# Antibody Fv design against GpW

The target, the GpW protein from Betaproteobacteria, poses a problem of mixed chemistry. On its largely helical site, glutamates lie among hydrophobic side chains, so a binder must cover nonpolar surface while accommodating carboxylates that are costly to strip of water. All structures and binding changes here come from computation, not measurement.

Target sequence: MSAACTANQLQQARARLQAYLAAEVRILESQEYVIGNGGTARRNRRADLESVQAGIKEVRAEIQRLESLAEPRVAYIRPY

Starting design: VH: DVQLQESGPSLVKPSQTLSLTCSVTGDSVTRNVWSWIRKFPGNRLEYMGYVNIKGNTGYNPSLKSRISITRDTSKNQYYLDLNSVTTEDTATYYCANLRLRYWGQGTLVTVSA VL: DIVLTQSPATLSVTPGNSVSLSCRASQSVGKFLHWYQQKSHESPRLLIKYRYYLNSGIPSRFSGSGSGTDFTLSINSVETEDFGMYFCQQSRKNPFTFGGGTKLEIK

Computed backbone of the complex, before any changes:
Amino acid sequence: MSAACTANQLQQARARLQAYLAAEVRILESQEYVIGNGGTARRNRRADLESVQAGIKEVRAEIQRLESLAEPRVAYIRPY
Amino acid sequence: DVQLQESGPSLVKPSQTLSLTCSVTGDSVTRNVWSWIRKFPGNRLEYMGYVNIKGNTGYNPSLKSRISITRDTSKNQYYLDLNSVTTEDTATYYCANLRLRYWGQGTLVTVSA
Amino acid sequence: DIVLTQSPATLSVTPGNSVSLSCRASQSVGKFLHWYQQKSHESPRLLIKYRYYLNSGIPSRFSGSGSGTDFTLSINSVETEDFGMYFCQQSRKNPFTFGGGTKLEIK
Repeated sequence: MSAACTANQLQQARARLQAYLAAEVRILESQEYVIGNGGTARRNRRADLESVQAGIKEVRAEIQRLESLAEPRVAYIRPY
Repeated sequence: DVQLQESGPSLVKPSQTLSLTCSVTGDSVTRNVWSWIRKFPGNRLEYMGYVNIKGNTGYNPSLKSRISITRDTSKNQYYLDLNSVTTEDTATYYCANLRLRYWGQGTLVTVSA
Repeated sequence: DIVLTQSPATLSVTPGNSVSLSCRASQSVGKFLHWYQQKSHESPRLLIKYRYYLNSGIPSRFSGSGSGTDFTLSINSVETEDFGMYFCQQSRKNPFTFGGGTKLEIK
């Protein structure tokens, strides 16, 4: 995988992460009891939150994988 | 671009009612939750209460018998009334939205005989 | 009421060093913990919402962590513009109490 291809995939994954994080904030704001529209809105927001949090976890794992592919190997430098 | 501006008297006598107005521009008073917060001498912040999107209120229990927060949608303003004030109510009063992202400049209200 | 206890009350730091400010809640506030900065003669400014979400326009040297009852605001490489008061606030349960504040001052 070329460095340019990895850099493009990292940029897209980071953009997806930012979109998920923005969605999580909006959902948390709607769950504050002074803002919400009642029980139905809160139930729907709870399910959405779980889905968004799963997406965040998945994208963060992808970012970590892509970053490890872009890093130079340093094992041969390690003492011992 | 949301802006909040407090207005009202800077001096109130004990036992009177402190009345403040917050003028909101850049957003409708019906589209957000609006709060009153005060800062006492010595840097202590106190959340006083809110009026929500539906016009319902929530007040700090320490103020519950003395506080009223109302709004006027035609003027795009919301209000604080605090009854039976004492010198302990001397503070800088802020209007702000619920997320406290937008704050007014603050107005010092002194309660003194 | 949920009591938020901030420590230390005053923190002296040389610019360039990093610091951590503590906020402890008397009962769980879940995710509903926020951080504010207030400089002299200014209104409070929201730094971080919901424990770790940076508010728009806030430098990335600010970060937050924690959950439940124990929360931390971290400032990486403090700059001269960062000195002032820092308050935590909870929005879990009315009244939405503030902590007593930490004064960040130049060493």

Numbering is sequential along each chain. Binder residues are labelled VH or VL, and all others belong to the target. Initially, VL lies along the helix from Leu21 to Glu32, while VH meets Glu29, Val34 and Ile35. Each candidate is built from, and compared with, the best design so far.

## 1. VL Tyr53

Histidine in place of VL Tyr53, in CDR-L2, is predicted to strengthen binding. The smaller ring still touches Leu21, Glu24 and Val25 and hydrogen-bonds to Glu24, while VL Lys49 loses its salt bridge to Glu29. These contacts do not explain the gain. The substitution is kept.

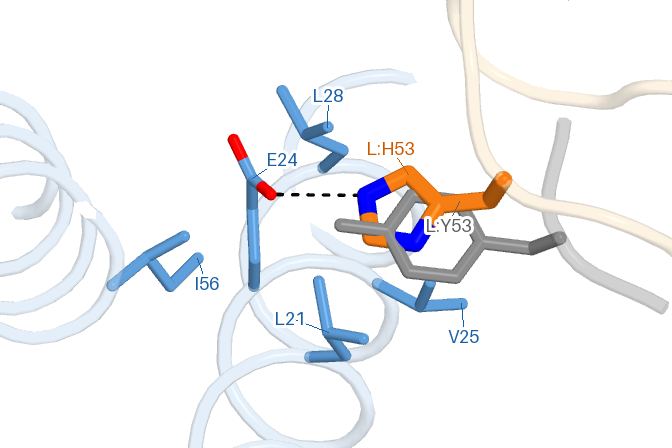
Histidine in place of VL Tyr53 near Leu21, Glu24 and Val25, with the old side chain gray, the new one orange and target residues blue. In every panel, a dashed line is a polar contact in that particular model; some don't hold up in repeat predictions, and the text doesn't count them.

## 2. VH Leu98 and VL Phe96

Phenylalanine in place of VH Leu98 and lysine in place of VL Phe96 together strengthen predicted binding. In CDR-H3, leucine touched only Tyr33, whereas the broader ring also covers Glu32 and Gly36. VH Arg99 switches its salt bridge from Glu29 to Glu32, and VH Asn52 gains a hydrogen bond to Asn37. Neither residue at VL 96 makes steady contact here. Wider packing may help, though neither substitution is isolated. Both carry forward.

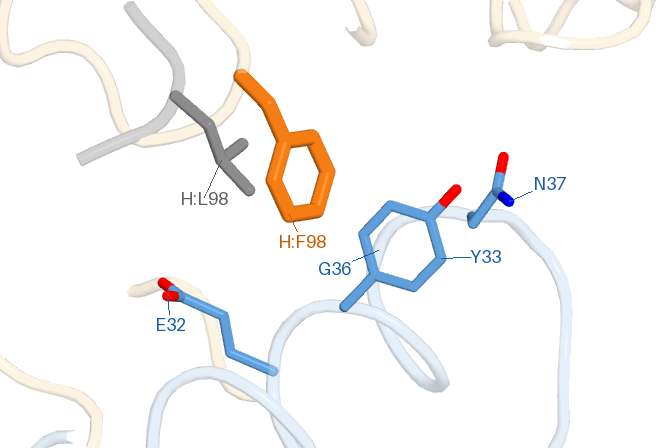
Phenylalanine in place of VH Leu98, with Glu32, Tyr33 and Gly36.

## 3. VH Arg99 and VL Phe32

With tyrosine in place of VH Arg99 and tryptophan in place of VL Phe32, predicted binding holds level. Tyrosine trades the Glu32 salt bridge for packing, and VL Lys96 now pairs with that glutamate. In CDR-L1, tryptophan loses Ile35 but hydrogen-bonds to the Leu28 backbone. The exchanges may cancel, and neither substitution is kept.

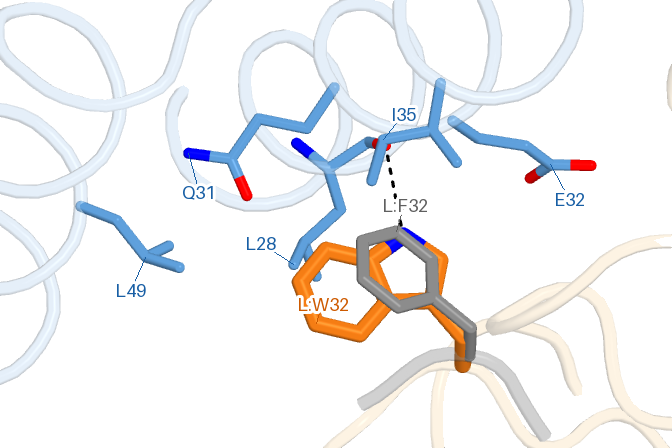
Tryptophan in place of VL Phe32, with Leu28, Gln31, Glu32 and Ile35.

## 4. VL Tyr52

Histidine in place of VL Tyr52 leaves predicted binding about the same. Both rings hydrogen-bond to Glu24, which suggests that either can serve at this CDR-L2 position. Tyrosine stays.

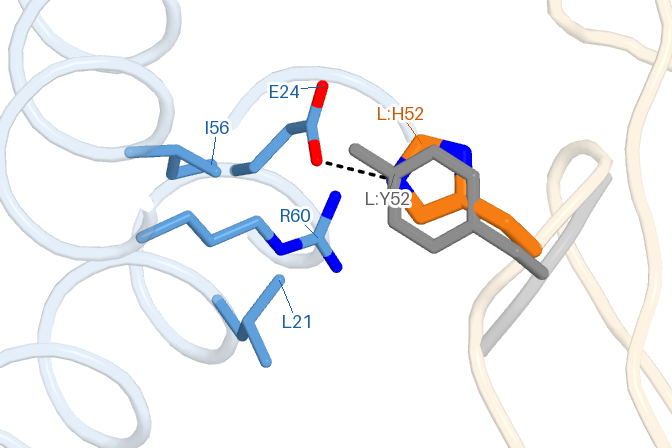
Histidine in place of VL Tyr52, with Leu21, Glu24 and Arg60.

## 5. VH Phe98 and VL Phe32

Proline in place of VH Phe98, with lysine in place of VL Phe32, is predicted to weaken binding. Proline contacts Tyr33 but loses Glu32 and Gly36. Lysine hydrogen-bonds to Gln31 but gives up Leu28 and Ile35, and the pose shifts. Losing both flat, nonpolar rings probably costs more than the new polar contacts return. The candidate is dropped.

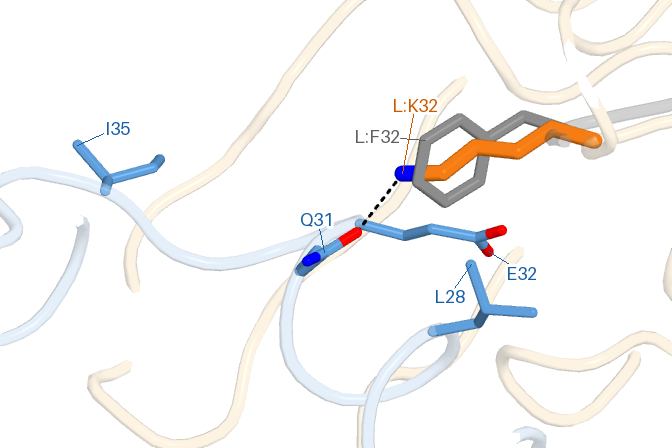
Lysine in place of VL Phe32, with Leu28, Gln31, Glu32 and Ile35.

## 6. VL Tyr52 and VL Ser91

Predicted binding weakens sharply with valine in place of VL Tyr52 and aspartate in place of VL Ser91. No reliable bound arrangement emerges, so any explanation rests on the old contacts. Valine's side chain cannot reproduce the hydrogen bond to Glu24. In CDR-L3, aspartate would put negative charge where serine hydrogen-bonds to Glu32. Both are discarded.

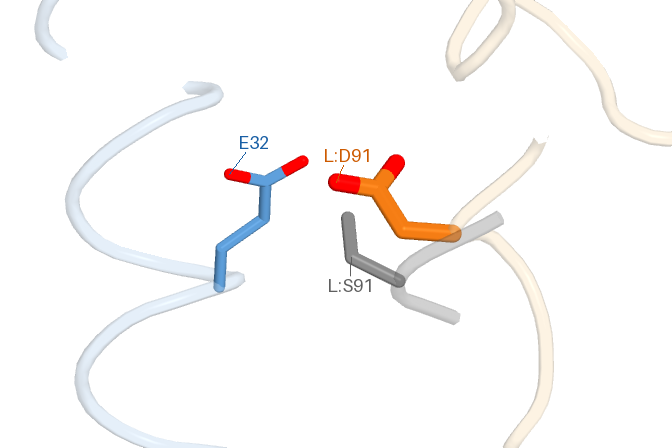
Aspartate in place of VL Ser91, with Glu32.

## 7. VH Ile53 and VL Ser91

Tryptophan in place of VH Ile53 and asparagine in place of VL Ser91 are predicted to weaken binding. In CDR-H2, tryptophan rests against Tyr33, which isoleucine only grazed. Asparagine preserves the hydrogen bond to Glu32, but VL Tyr50 loses its packing there. Crowding around that glutamate is a possible cause. Neither is retained.

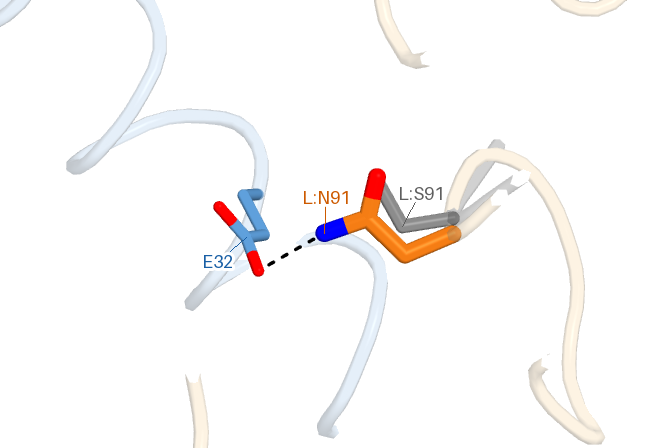
Asparagine in place of VL Ser91, with Glu32.

## 8. VH Asn52 and VH Arg99

Binding is predicted to weaken with lysine in place of VH Asn52 and glutamate in place of VH Arg99. Lysine touches Asn37 without the former hydrogen bond. Glutamate contacts Tyr33 but abandons Glu29 and Glu32, which pair with VL Lys49 and VL Lys96, respectively. An acid probably suits this already acidic patch poorly. The pair is set aside.

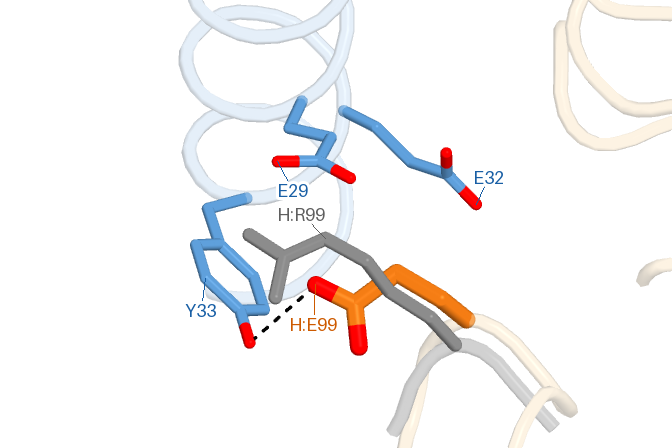
Glutamate in place of VH Arg99, with Glu29, Glu32 and Tyr33.

## 9. VH Phe98 and VL Phe32

Asparagine in place of both VH Phe98 and VL Phe32 is predicted to weaken binding greatly. VH Asn98 contacts only Tyr33, VL Asn32 merely brushes Leu28 and Glu32, and the pose moves. As in candidate 5, the loss of broad nonpolar cover is a likely cause, though the two positions cannot be separated. Both phenylalanines stay.

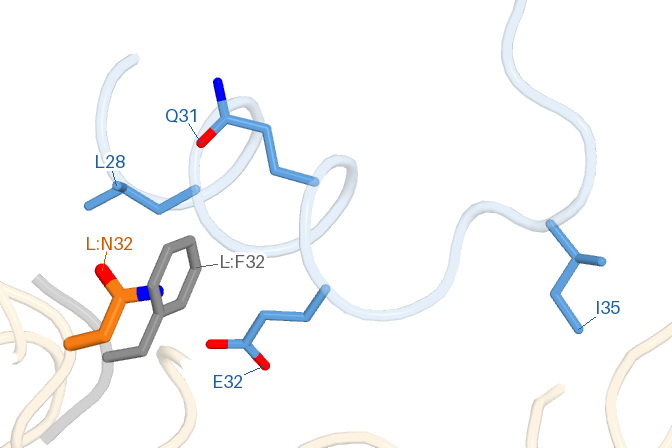
Asparagine in place of VL Phe32, with Leu28, Gln31, Glu32 and Ile35.

## 10. VL Lys31 and VL Tyr52

Phenylalanine in place of VL Lys31 and glutamate in place of VL Tyr52 make little difference to predicted binding. The CDR-L1 ring keeps lysine's contact with Leu28 and adds Gln53. Glutamate forms a salt bridge with Arg60 but sits near the like-charged Glu24, formerly a hydrogen-bond partner. Attraction and repulsion may balance. Neither is adopted.

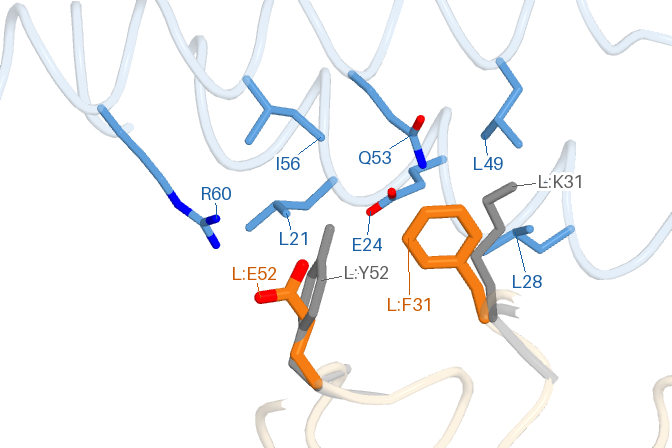
Phenylalanine in place of VL Lys31 and glutamate in place of VL Tyr52, with Glu24, Leu28, Gln53 and Arg60.

## 11. VH Arg99 and VL Tyr50

A large weakening of binding is predicted for lysine in place of VH Arg99 with tryptophan in place of VL Tyr50. Lysine pairs with Glu29 instead of Glu32 and loses the hydrogen bond to the Glu29 backbone. Tryptophan still hydrogen-bonds to Glu32, but its packing moves from that residue to Val25. The bulkier ring may fit poorly, though these modest changes hardly explain so large a loss. Both are dropped.

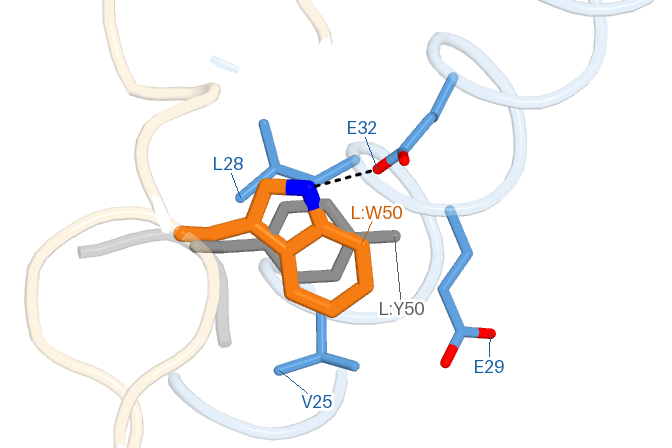
Tryptophan in place of VL Tyr50, with Val25, Leu28, Glu29 and Glu32.

## 12. VH Val33 and VH Arg99

Isoleucine in place of VH Val33 and leucine in place of VH Arg99 are predicted to strengthen binding. In CDR-H1, isoleucine extends valine's Tyr33 contact to Gly36. Leucine gives up arginine's polar bonds and lies against Glu29, Glu32 and Tyr33, while VH Arg101 gains a salt bridge to Glu29. VH Asn52 moves its hydrogen bond to the Gly36 backbone. Covering the glutamates' nonpolar stems, with charge supplied from nearby, may suit this patch. Both substitutions carry forward.

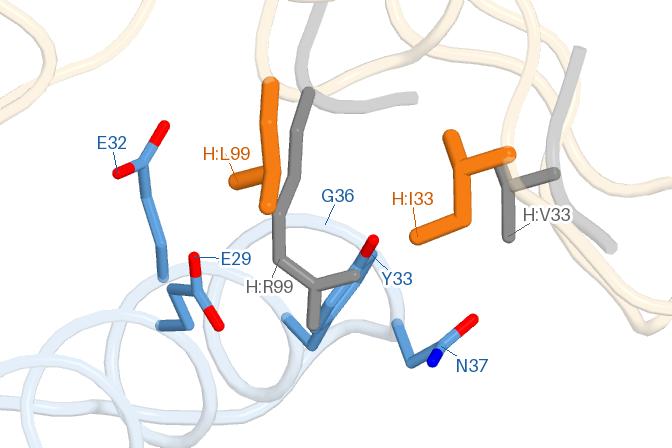
Leucine in place of VH Arg99 and isoleucine in place of VH Val33, with Glu29, Glu32, Tyr33 and Gly36.

## 13. VH Leu99

On its own, serine in place of VH Leu99 weakens predicted binding. Leucine's contacts with Glu29, Glu32 and Tyr33 vanish, as does the VH Arg101 salt bridge. Serine is probably too short to fill this space, so leucine remains.

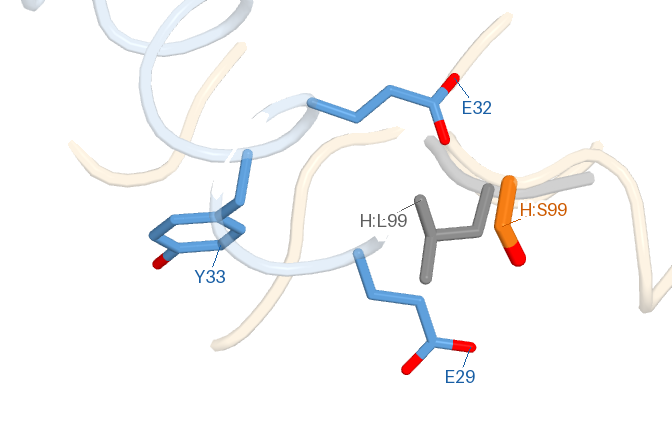
Serine in place of VH Leu99, with Glu29, Glu32 and Tyr33.

## 14. VL Tyr50 and VL Tyr52

Leucine in place of VL Tyr50, alongside arginine in place of VL Tyr52, is predicted to weaken binding severely. The binder's position becomes too uncertain to read contacts. Leucine lacks the hydroxyl that bonded to Glu32 and the ring that covered Val25, Leu28 and Glu29. Arginine might pair with Glu24 but could repel Arg60. The candidate is discarded.

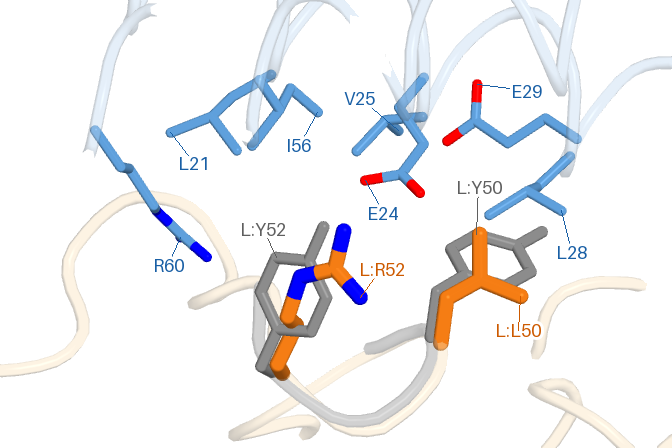
Leucine in place of VL Tyr50 and arginine in place of VL Tyr52, laid onto the earlier design's pose, with Glu24, Leu28, Glu29 and Arg60.

## 15. VH Tyr50

Predicted binding is essentially unchanged by asparagine in place of VH Tyr50. This CDR-H2 position loses its contact with Gly36, as do VH Ile33 and VH Asn52. New hydrogen bonds, from VH Asn52 to Asn37 and from VL Asn94 to the Ile35 backbone, may compensate. Tyrosine is retained.

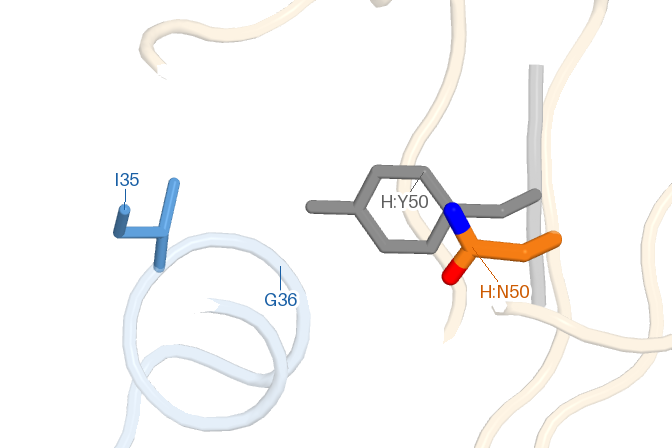
Asparagine in place of VH Tyr50, with Ile35 and Gly36.

## 16. VL Asn94

Phenylalanine in place of VL Asn94 has no clear effect on predicted binding. Like asparagine, the ring only skims Ile35 from CDR-L3, so it probably buries little extra surface. It is not kept.

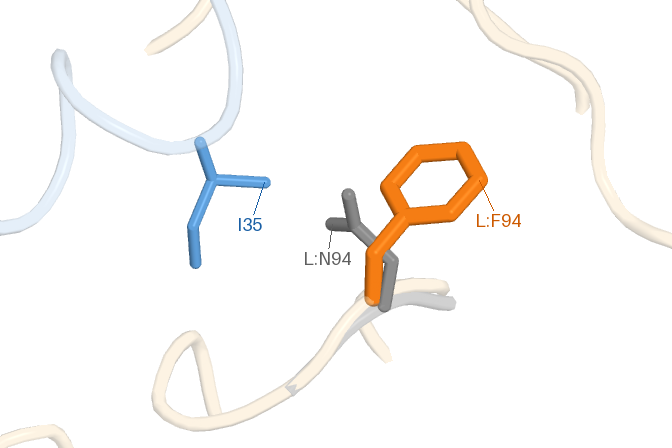
Phenylalanine in place of VL Asn94, with Ile35.

## 17. VL Lys31 and VL Asn94

With leucine in place of both VL Lys31 and VL Asn94, binding is predicted to strengthen. VL Leu31 keeps the Leu28 contact and exchanges a salt bridge to Glu24 for packing. VL Leu94 settles against Ile35, which asparagine and phenylalanine scarcely reached. A branched aliphatic shape may fit better, though the credit belongs to the pair. Both are kept.

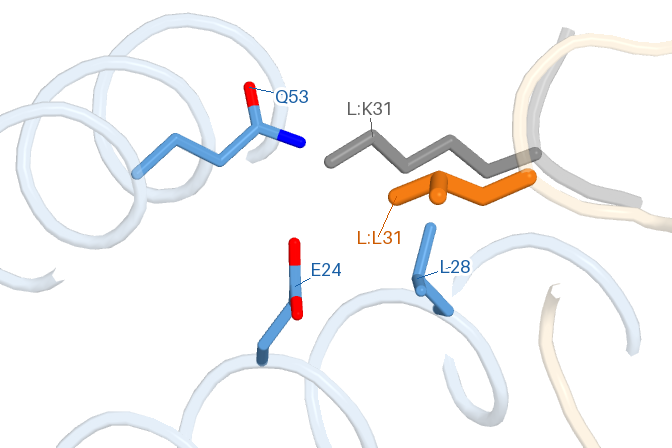
Leucine in place of VL Lys31, with Glu24, Leu28 and Gln53.

## The resulting design

Candidate 17 is the best overall, with a confidently modelled interface and much stronger predicted binding than the start. It carries VH Ile33, VH Phe98, VH Leu99, VL Leu31, VL His53, VL Leu94 and VL Lys96.

Final sequence: VH: DVQLQESGPSLVKPSQTLSLTCSVTGDSVTRNIWSWIRKFPGNRLEYMGYVNIKGNTGYNPSLKSRISITRDTSKNQYYLDLNSVTTEDTATYYCANFLLRYWGQGTLVTVSA VL: DIVLTQSPATLSVTPGNSVSLSCRASQSVGLFLHWYQQKSHESPRLLIKYRYHLNSGIPSRFSGSGSGTDFTLSINSVETEDFGMYFCQQSRKLPKTFGGGTKLEIK

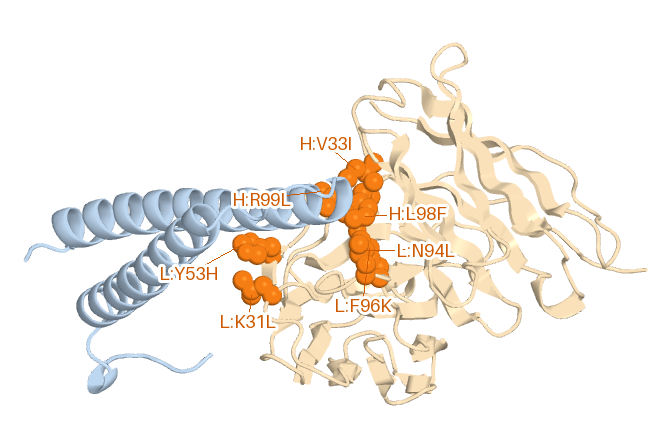
The final complex, with the target pale blue, the binder pale orange and side chains that differ from the start as orange spheres.

## What the target wants

The predictions favor nonpolar cover along the helix, with polar partners for its glutamates. Aromatic rings at VH 98, VL 32 and VL 50 surround Glu32, and leucine at VH 99 lies across Glu29, Glu32 and Tyr33. Aliphatic side chains at VL 31, VL 94 and VH 33 meet Leu28, Ile35 and Gly36, respectively.

In the favored design, Glu32 takes hydrogen bonds from VL Tyr50 and VL Ser91 and a salt bridge from VL Lys96. Glu29 pairs with VH Arg101. Glu24 accepts hydrogen bonds from tyrosine or histidine at VL 52 and histidine at VL 53, while VH 50 appears tolerant.

The predictions disfavor acids facing Glu29 or Glu32, serine at VH 99, removing the VH 98 and VL 32 rings together, and replacing VL Tyr50 or VL Ser91. Except for the serine at VH 99, these warnings rest on paired substitutions and are less certain for any single position.